Side-chain changes in a minibinder against a Pseudomonas HDOD protein

A tryptophan on one of the target's helices stood out in this binding site, with side chains from two binder helices gathered around it. The target was an HDOD domain-containing protein from Pseudomonas, and its partner was a 64-residue minibinder. All structures and binding outcomes here were computer predictions, not measurements.

Target sequence: MKALPDAPGIDMPTYWKMGLHTAFMASALAESIGTERDIAFTTGLMQGIGALLIHLVMPDEACTVVQSVDAFDLAGRRAVEQAQLGFDNAEVGAELLKRWKFPTPIQKALLTYSNRSPLPDILGQLLSVSSTYAYGVVMGLDRSSLADRVDPEIAKSLGLSHDLLDSCRQRVSESVLMIG

Starting binder: MKIYTEEEIEEKAENDLSEEIRKMAKGRIKIVKKSKNLSDETKLTARNYLLQLFKLIDKFEKEK

Predicted complex (target, then binder):
């Protein structure tokens, strides 16, 4: 029996966990601050599609990129991808979602969530926080350190406390417990 | 992206995916299906998205 499908340079079990964790965390955060949780969920779920496509379509180039940066640091890999490929995972993902007719706010969130100045809009801010938290959880970082990884200006803008973030993390754990 | 109905998603996950990925795909789709506090429309869209991703991965794996 063959091993599970794989894309060179990216661990597929981890990829699936990242997508679901980001989606549920974005939804939980949106609910907690009183904004639209459905679009937040969808945005979080789709954040990683561009990186996946790069690994599937250009595997040699993708493997070179991840020699310089963690495959799942989707924001951080953008600069390396720009330098080495001339485009990045967010641009690829936004273009695919545009072609698939997903709403423009989701496309914009993918392109802008890693911006620091000016801050992205609310959906981009939710994506930034949720992807930071999903990365820490999935990669096994110490739970007590996760809130400190969140951009403090975004935490201030959204009104996120450490307790609120941990409450959302707990609800996400309950939602995705069975991801193998 | 083509949006399959609730019934069609289960059929497509069973019939269109290679044996190697079928169990994993059905598991992830089921997690979304069982989720709470999301609209049925969002869950349907998310499950269709996952199915399309697994089909894409399956296609590239077969072409290696």
């Amino acid at each position: 029996m063959k091993a599970l499908p794989d894309a060179p340079g990216i661990d597929m079990p981890t990829y699936w966990k990242m997508g679901l964790h980001t989606a549920f965390m974005a939804s939980a955060l949106a609910e907690s601050i009183g904004t639209e949780r459905d679009i937040a969920f969808t945005t979080g779920l789709m954040q990683g599609i561009g990186a996946l496509l790069i690994h599937l379509v250009m595997p040699d180039e993708a493997c070179t990129v991840v020699q310089s940066v963690d495959a799942f640091d989707l924001a951080g890999r953008r600069a390396v991808e720009q330098a080495q490929l001339g485009f990045d995972n967010a641009e690829v993902g936004a273009e695919l979602l545009k072609r698939w007719k997903f709403p423009t706010p989701i496309q914009k969130a993918l392109l802008t969530y890693s911006n620091r100045s000016p801050l992205p809009d609310i959906l981009g801010q939710l994506l930034s926080v949720s992807s930071t938290y999903a990365y820490g959880v999935v990669m096994g970082l110490d739970r007590s350190s996760l809130a400190d990884r969140v951009d403090p200006e975004i935490a201030k803008s959204l009104g996120l406390s450490h307790d609120l973030l941990d409450s959302c993390r707990q609800r996400v754990s309950e939602s995705v417990l069975m991801i193998g | 992206m083509k949006i399959y109905t609730e019934e069609e998603i289960e059929e497509k996950a069973e019939n269109d995916l290679s044996e190697e990925i079928r169990k994993m795909a059905k598991g992830r789709i089921k997690i979304v299906k069982k989720s709470k506090n999301l609209s049925d429309e969002t869950k349907l869209t998310a499950r269709n998205y996952l199915l399309q991703l697994f089909k894409l991965i399956d296609k590239f794996e077969k072409e290696k």

Each candidate was made by changing the best binder so far, called the parent.

The first candidate changed asparagine 37 to glycine and tyrosine 49 to isoleucine. The loop asparagine's backbone had hydrogen-bonded to target Arg37, while the tyrosine, in helix 3, had rested against target Leu45, Met46 and Trp100. In predicted binding, the candidate fell far short of the parent. Gly37 only grazed the target, and the isoleucine traded target Trp100 for Phe102. Either loss could have mattered.

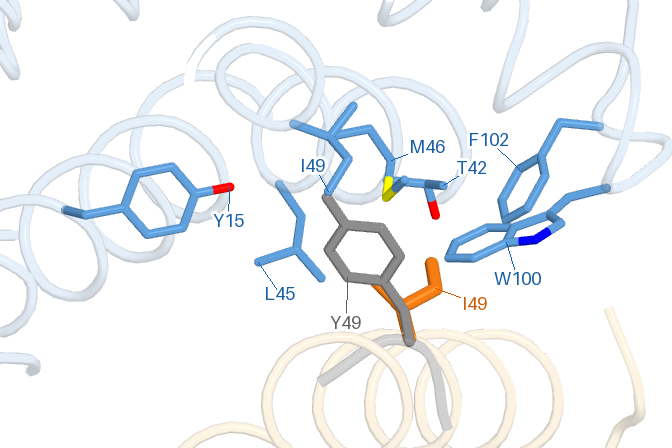
Tyrosine 49 to isoleucine, with the old side chain gray, the new one orange, and target residues including Leu45, Met46 and Trp100 blue. In every panel, a dashed line is a polar contact in that particular model; only those that persist from model to model count as bonds in the text.

The next paired tyrosine 49 to isoleucine with lysine 64 to arginine, at a terminus that had brushed target Asp6. Modelled binding deteriorated sharply. Arg64 bonded to the backbone of Asp6, but the isoleucine again missed target Trp100, casting suspicion on the shared change.

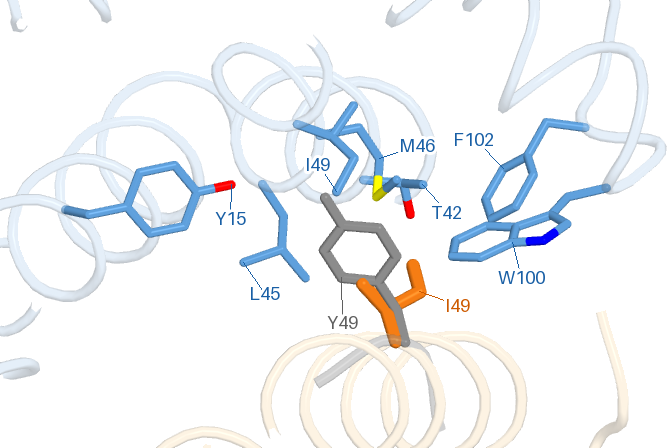
Tyrosine 49 to isoleucine, near target Met46, Trp100 and Phe102.

Changing tyrosine 49 to glutamate altered the same contact with target Leu45, Met46 and Trp100 on its own. It was predicted to reduce affinity greatly. The binder could not be placed reliably, probably because burying a charge among nonpolar side chains is costly.

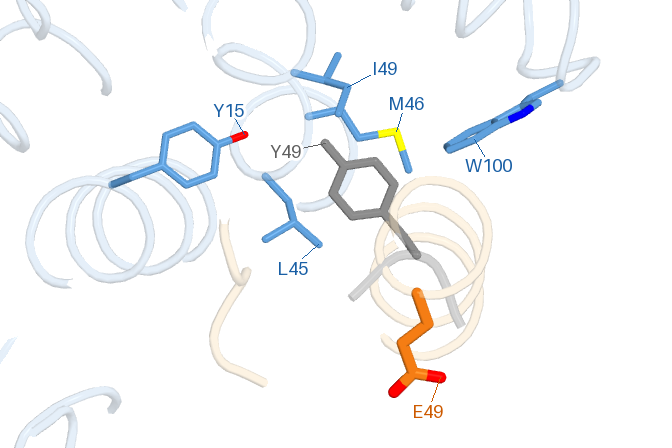
Tyrosine 49 to glutamate, laid onto the parent's pose beside target Leu45, Met46 and Trp100.

Phenylalanine 54 to arginine and phenylalanine 60 to methionine replaced two helix 3 rings, which had touched target Trp16 and target Leu56 and Val57, respectively. With both applied, binding was expected to be much weaker. No dependable arrangement emerged, and the two effects could not be separated.

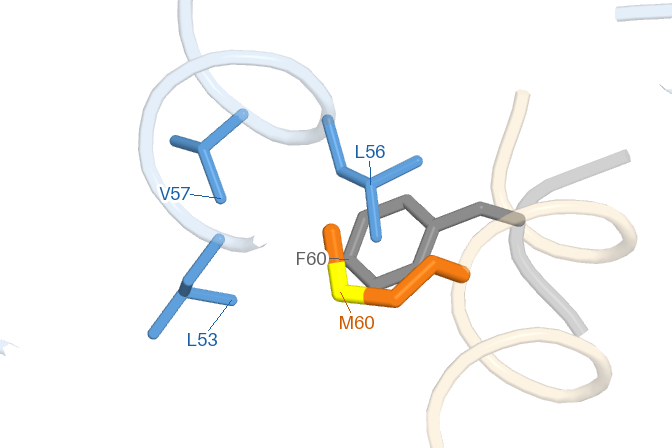
Phenylalanine 60 to methionine, near target Leu53, Leu56 and Val57.

Asparagine 37 to glycine was then tried alone, at the backbone contact with target Arg37. This candidate outperformed the parent in predicted binding and replaced it. The hydrogen bond survived, and binder Arg28 reached target Ile179. Glycine allows unusual backbone angles and may have eased the loop. The result also pointed to position 49 as the first candidate's problem.

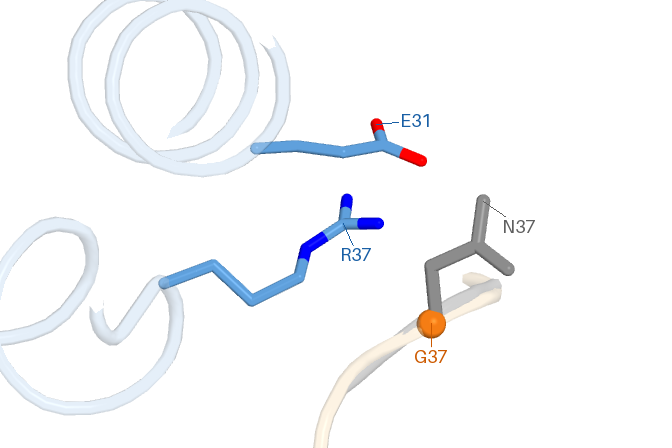
Asparagine 37 to glycine, near target Glu31 and Arg37.

Threonine 42 to alanine altered a helix 3 residue that had hydrogen-bonded to target Asp38. Computed binding declined against the parent. Alanine still touched Asp38 but had no hydroxyl to offer its carboxylate, the likely cost.

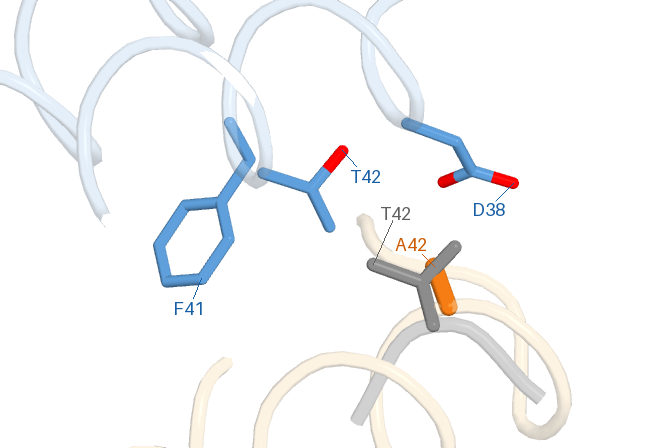
Threonine 42 to alanine, near target Asp38, Phe41 and Thr42.

Isoleucine 57 to valine came with lysine 64 to arginine. The helix 3 isoleucine had met target Met12, Trp16 and Leu52, while the lysine had scarcely reached target Asp6. The pair enhanced predicted affinity, and both were kept. Val57 exchanged target Met12 for Pro5, and binder Leu53 gained target Tyr15 and Leu52. Arg64 bonded to the backbone of target Asp6 and lay against Pro8. A better-seated helix, an anchored terminus or both could have been responsible.

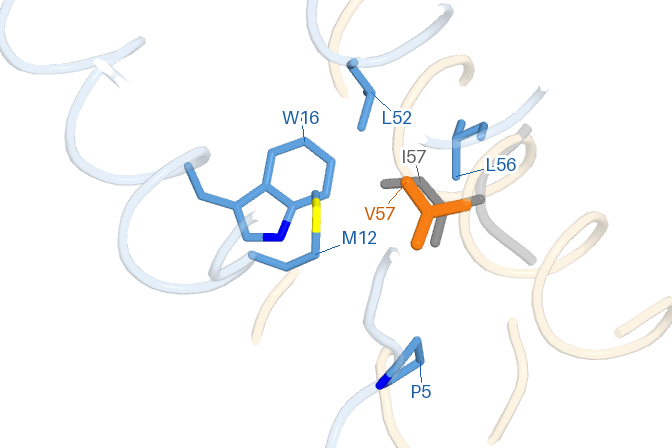
Isoleucine 57 to valine, near target Pro5, Met12, Trp16 and Leu52.

Glutamate 20 to leucine altered a loop residue that had formed a salt bridge with target Lys2 and touched Pro5. With this change, expected binding dropped steeply. The binder's placement became uncertain, perhaps because leucine could not pair with the lysine's charge.

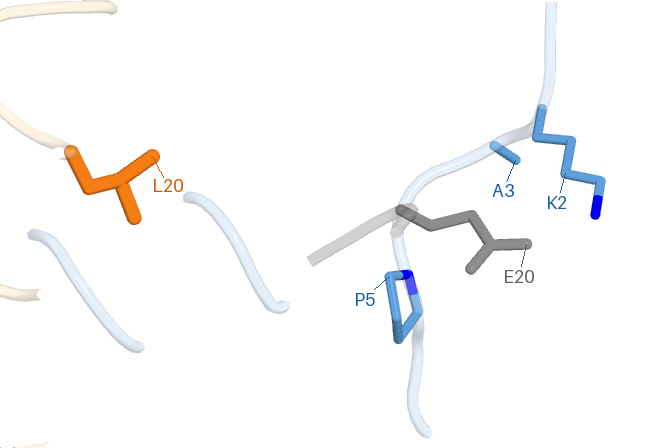
Glutamate 20 to leucine, laid onto the parent's pose beside target Lys2, Ala3 and Pro5.

Threonine 45 to isoleucine changed a helix 3 contact with target Phe102. The candidate's predicted binding roughly paralleled the parent's, so the parent stayed. Isoleucine met the same ring, suggesting that either branched side chain would serve.

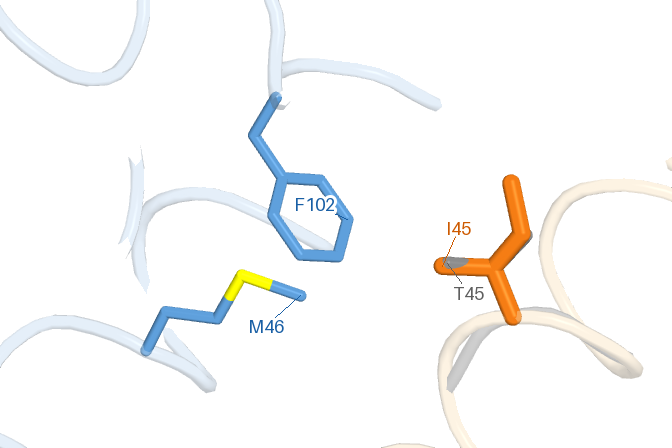
Threonine 45 to isoleucine, near target Met46 and Phe102.

Tyrosine 49 to isoleucine was next combined with phenylalanine 54 to alanine, replacing rings beside target Trp100 and Trp16, respectively. Modelled binding worsened greatly. Ala54 still reached Trp16, whereas the isoleucine again gave up Trp100. That recurring loss was a plausible cause, although the alanine may have contributed.

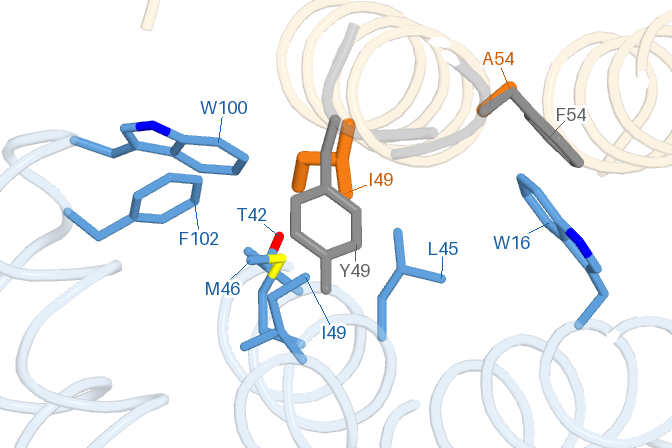
Tyrosine 49 to isoleucine and phenylalanine 54 to alanine, near target Trp16, Met46 and Trp100.

Isoleucine 21 to tyrosine changed a loop residue lying against target Pro5. Predicted affinity was greatly reduced. No trustworthy complex resulted, possibly because the larger ring did not fit beside the target's N-terminal loop.

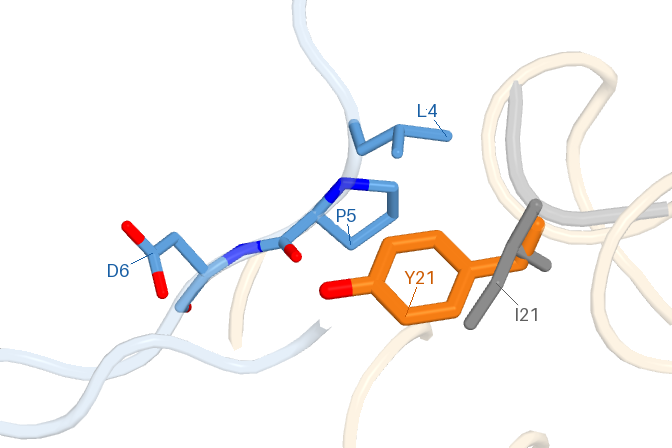
Isoleucine 21 to tyrosine, laid onto the parent's pose beside target Leu4, Pro5 and Asp6.

Glutamate 61 to arginine reversed the charge of a helix 3 residue that had touched target Pro5 and bonded to the backbone of Asp6. With arginine in place, binding was predicted to strengthen, and this became the parent. Arg61 kept only the Pro5 contact, so contacts did not explain the gain. A positive charge may have better suited the nearby acidic Asp6.

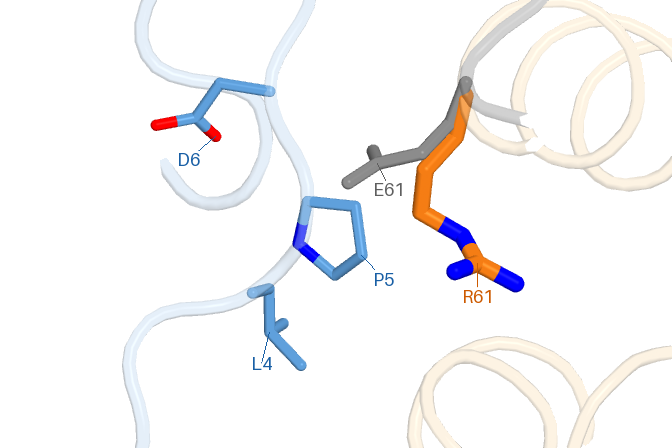
Glutamate 61 to arginine, near target Leu4, Pro5 and Asp6.

Phenylalanine 54 to glutamate revisited the contact with target Trp16. The candidate about matched the parent in computed binding and was not kept. Glutamate still lay against Trp16, suggesting that the binder did not need a ring here.

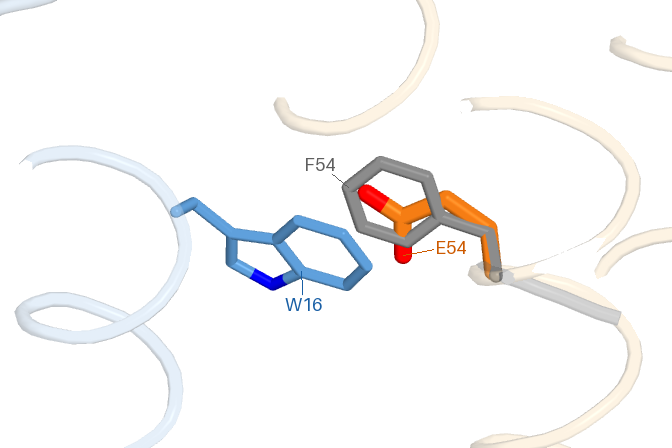
Phenylalanine 54 to glutamate, beside target Trp16.

Methionine 24 to alanine accompanied tyrosine 49 to glutamine. The helix 2 methionine had touched target Leu4, Pro13 and Trp16, and the tyrosine target Leu45, Met46, Ile49 and Trp100. Predicted binding deteriorated severely. Of those partners, alanine kept only Leu4 and glutamine only Met46. The glutamine's new hydrogen bond to target Thr42 and contact with Phe102 apparently could not repay the combined loss of nonpolar packing.

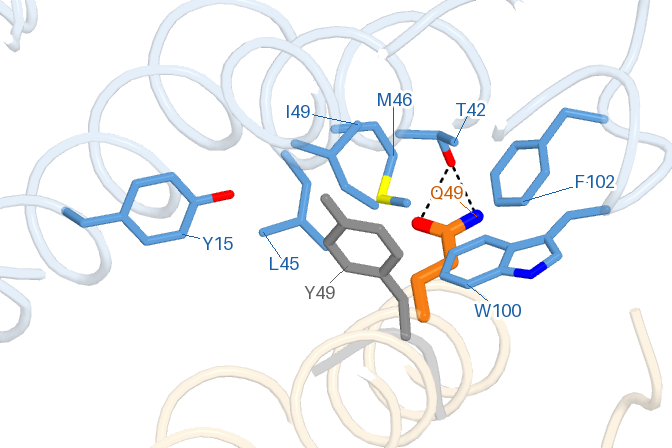
Tyrosine 49 to glutamine, near target Thr42, Met46, Trp100 and Phe102.

Leucine 38 to serine altered a loop residue resting on target Phe41. This was a strongly affinity-reducing change in the prediction. The binder found no convincing position, probably because small, polar serine could not cover the aromatic ring as leucine had.

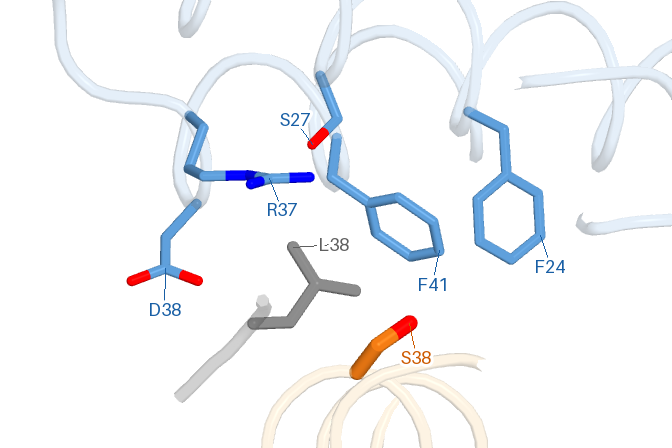
Leucine 38 to serine, laid onto the parent's pose beside target Phe24, Asp38 and Phe41.

Phenylalanine 60 to alanine shortened the side chain touching target Leu56 and Val57. With this applied, expected binding was roughly maintained, and the parent stayed. Alanine retained only target Leu56, so the ring seemed to contribute little.

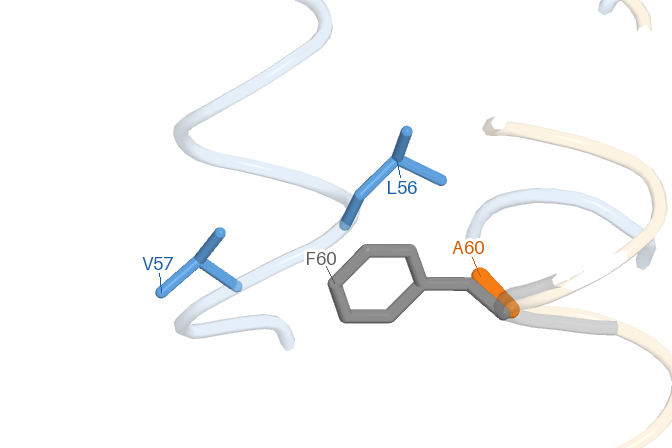
Phenylalanine 60 to alanine, near target Leu56 and Val57.

Methionine 1 to alanine and serine 39 to histidine changed two loop residues. The methionine had lain against target Trp100 and Phe102, while the serine had bonded to target Asp38 through both backbone and side chain. The candidate greatly underperformed the parent in modelled binding. Ala1 made no lasting contact, and His39 kept a side-chain bond but lost the backbone one. Either loss might have explained the drop.

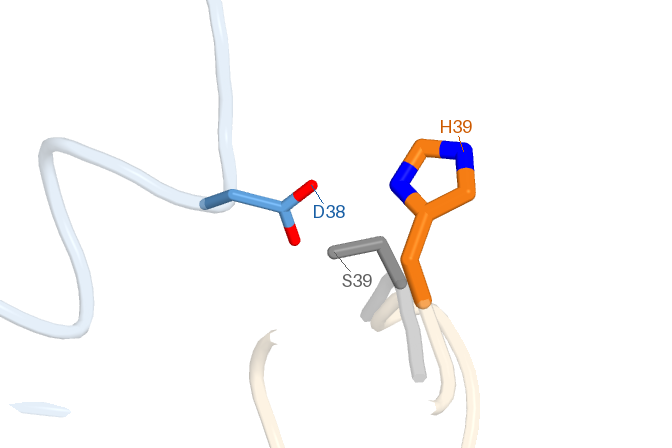
Serine 39 to histidine, beside target Asp38.

Arginine 61 to isoleucine returned to the contact with target Pro5. Predicted binding weakened relative to the parent. Isoleucine touched Pro5, as glutamate and arginine both had, which suggested that arginine's advantage over both lay in its positive charge.

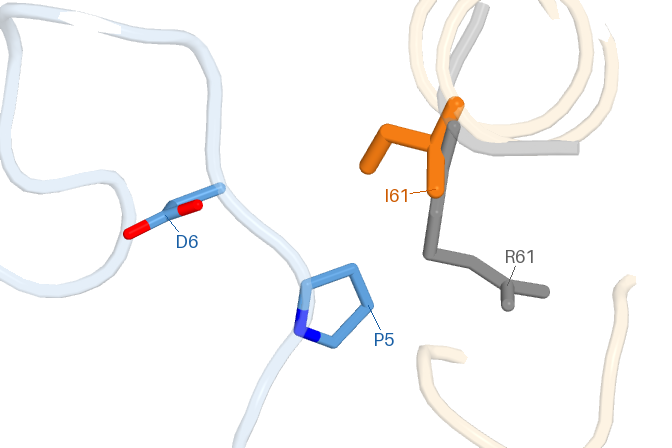
Arginine 61 to isoleucine, near target Pro5 and Asp6.

The best design therefore carried asparagine 37 to glycine, isoleucine 57 to valine, glutamate 61 to arginine and lysine 64 to arginine. Its interface was modelled with confidence, and its predicted binding was far better than the starting binder's.

Final binder: MKIYTEEEIEEKAENDLSEEIRKMAKGRIKIVKKSKGLSDETKLTARNYLLQLFKLVDKFRKER

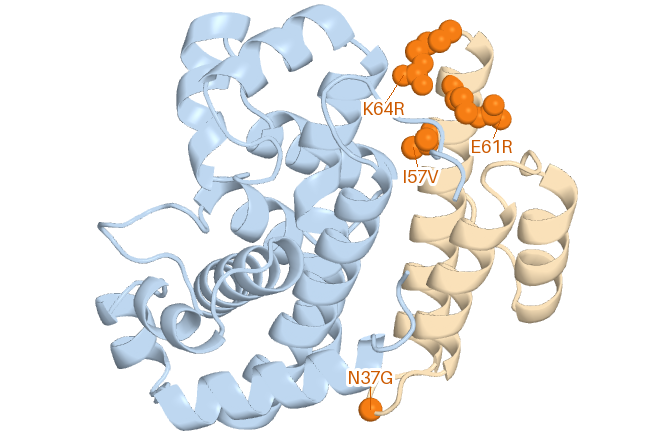
The final complex, with the target pale blue, the binder pale orange, and side chains that differ from the start as orange spheres.

Overall, the predictions favored a binder that covered the target's nonpolar surface, with Tyr49 against target Leu45, Met46 and Trp100, and Leu38 on target Phe41. Binder Met24, Leu53 and Val57 gathered around target Trp16, and binder Met1 covered target Trp100 and Phe102, although none of these was tested alone. Near target Arg37 and Asp38, the preferred binder had a flexible Gly37 and small hydrogen-bond donors, Thr42 and possibly Ser39. Facing the target's N-terminal loop, it had arginine at 61 and, less certainly, at 64.

Binder positions 45, 54 and 60 each tolerated a single substitution, though arginine 54 with methionine 60 fared poorly. What the predictions most clearly disfavored was replacing the binder's Tyr49, putting a small polar residue at 38, exchanging the acidic Glu20 for a nonpolar side chain, or introducing a bulky ring at 21.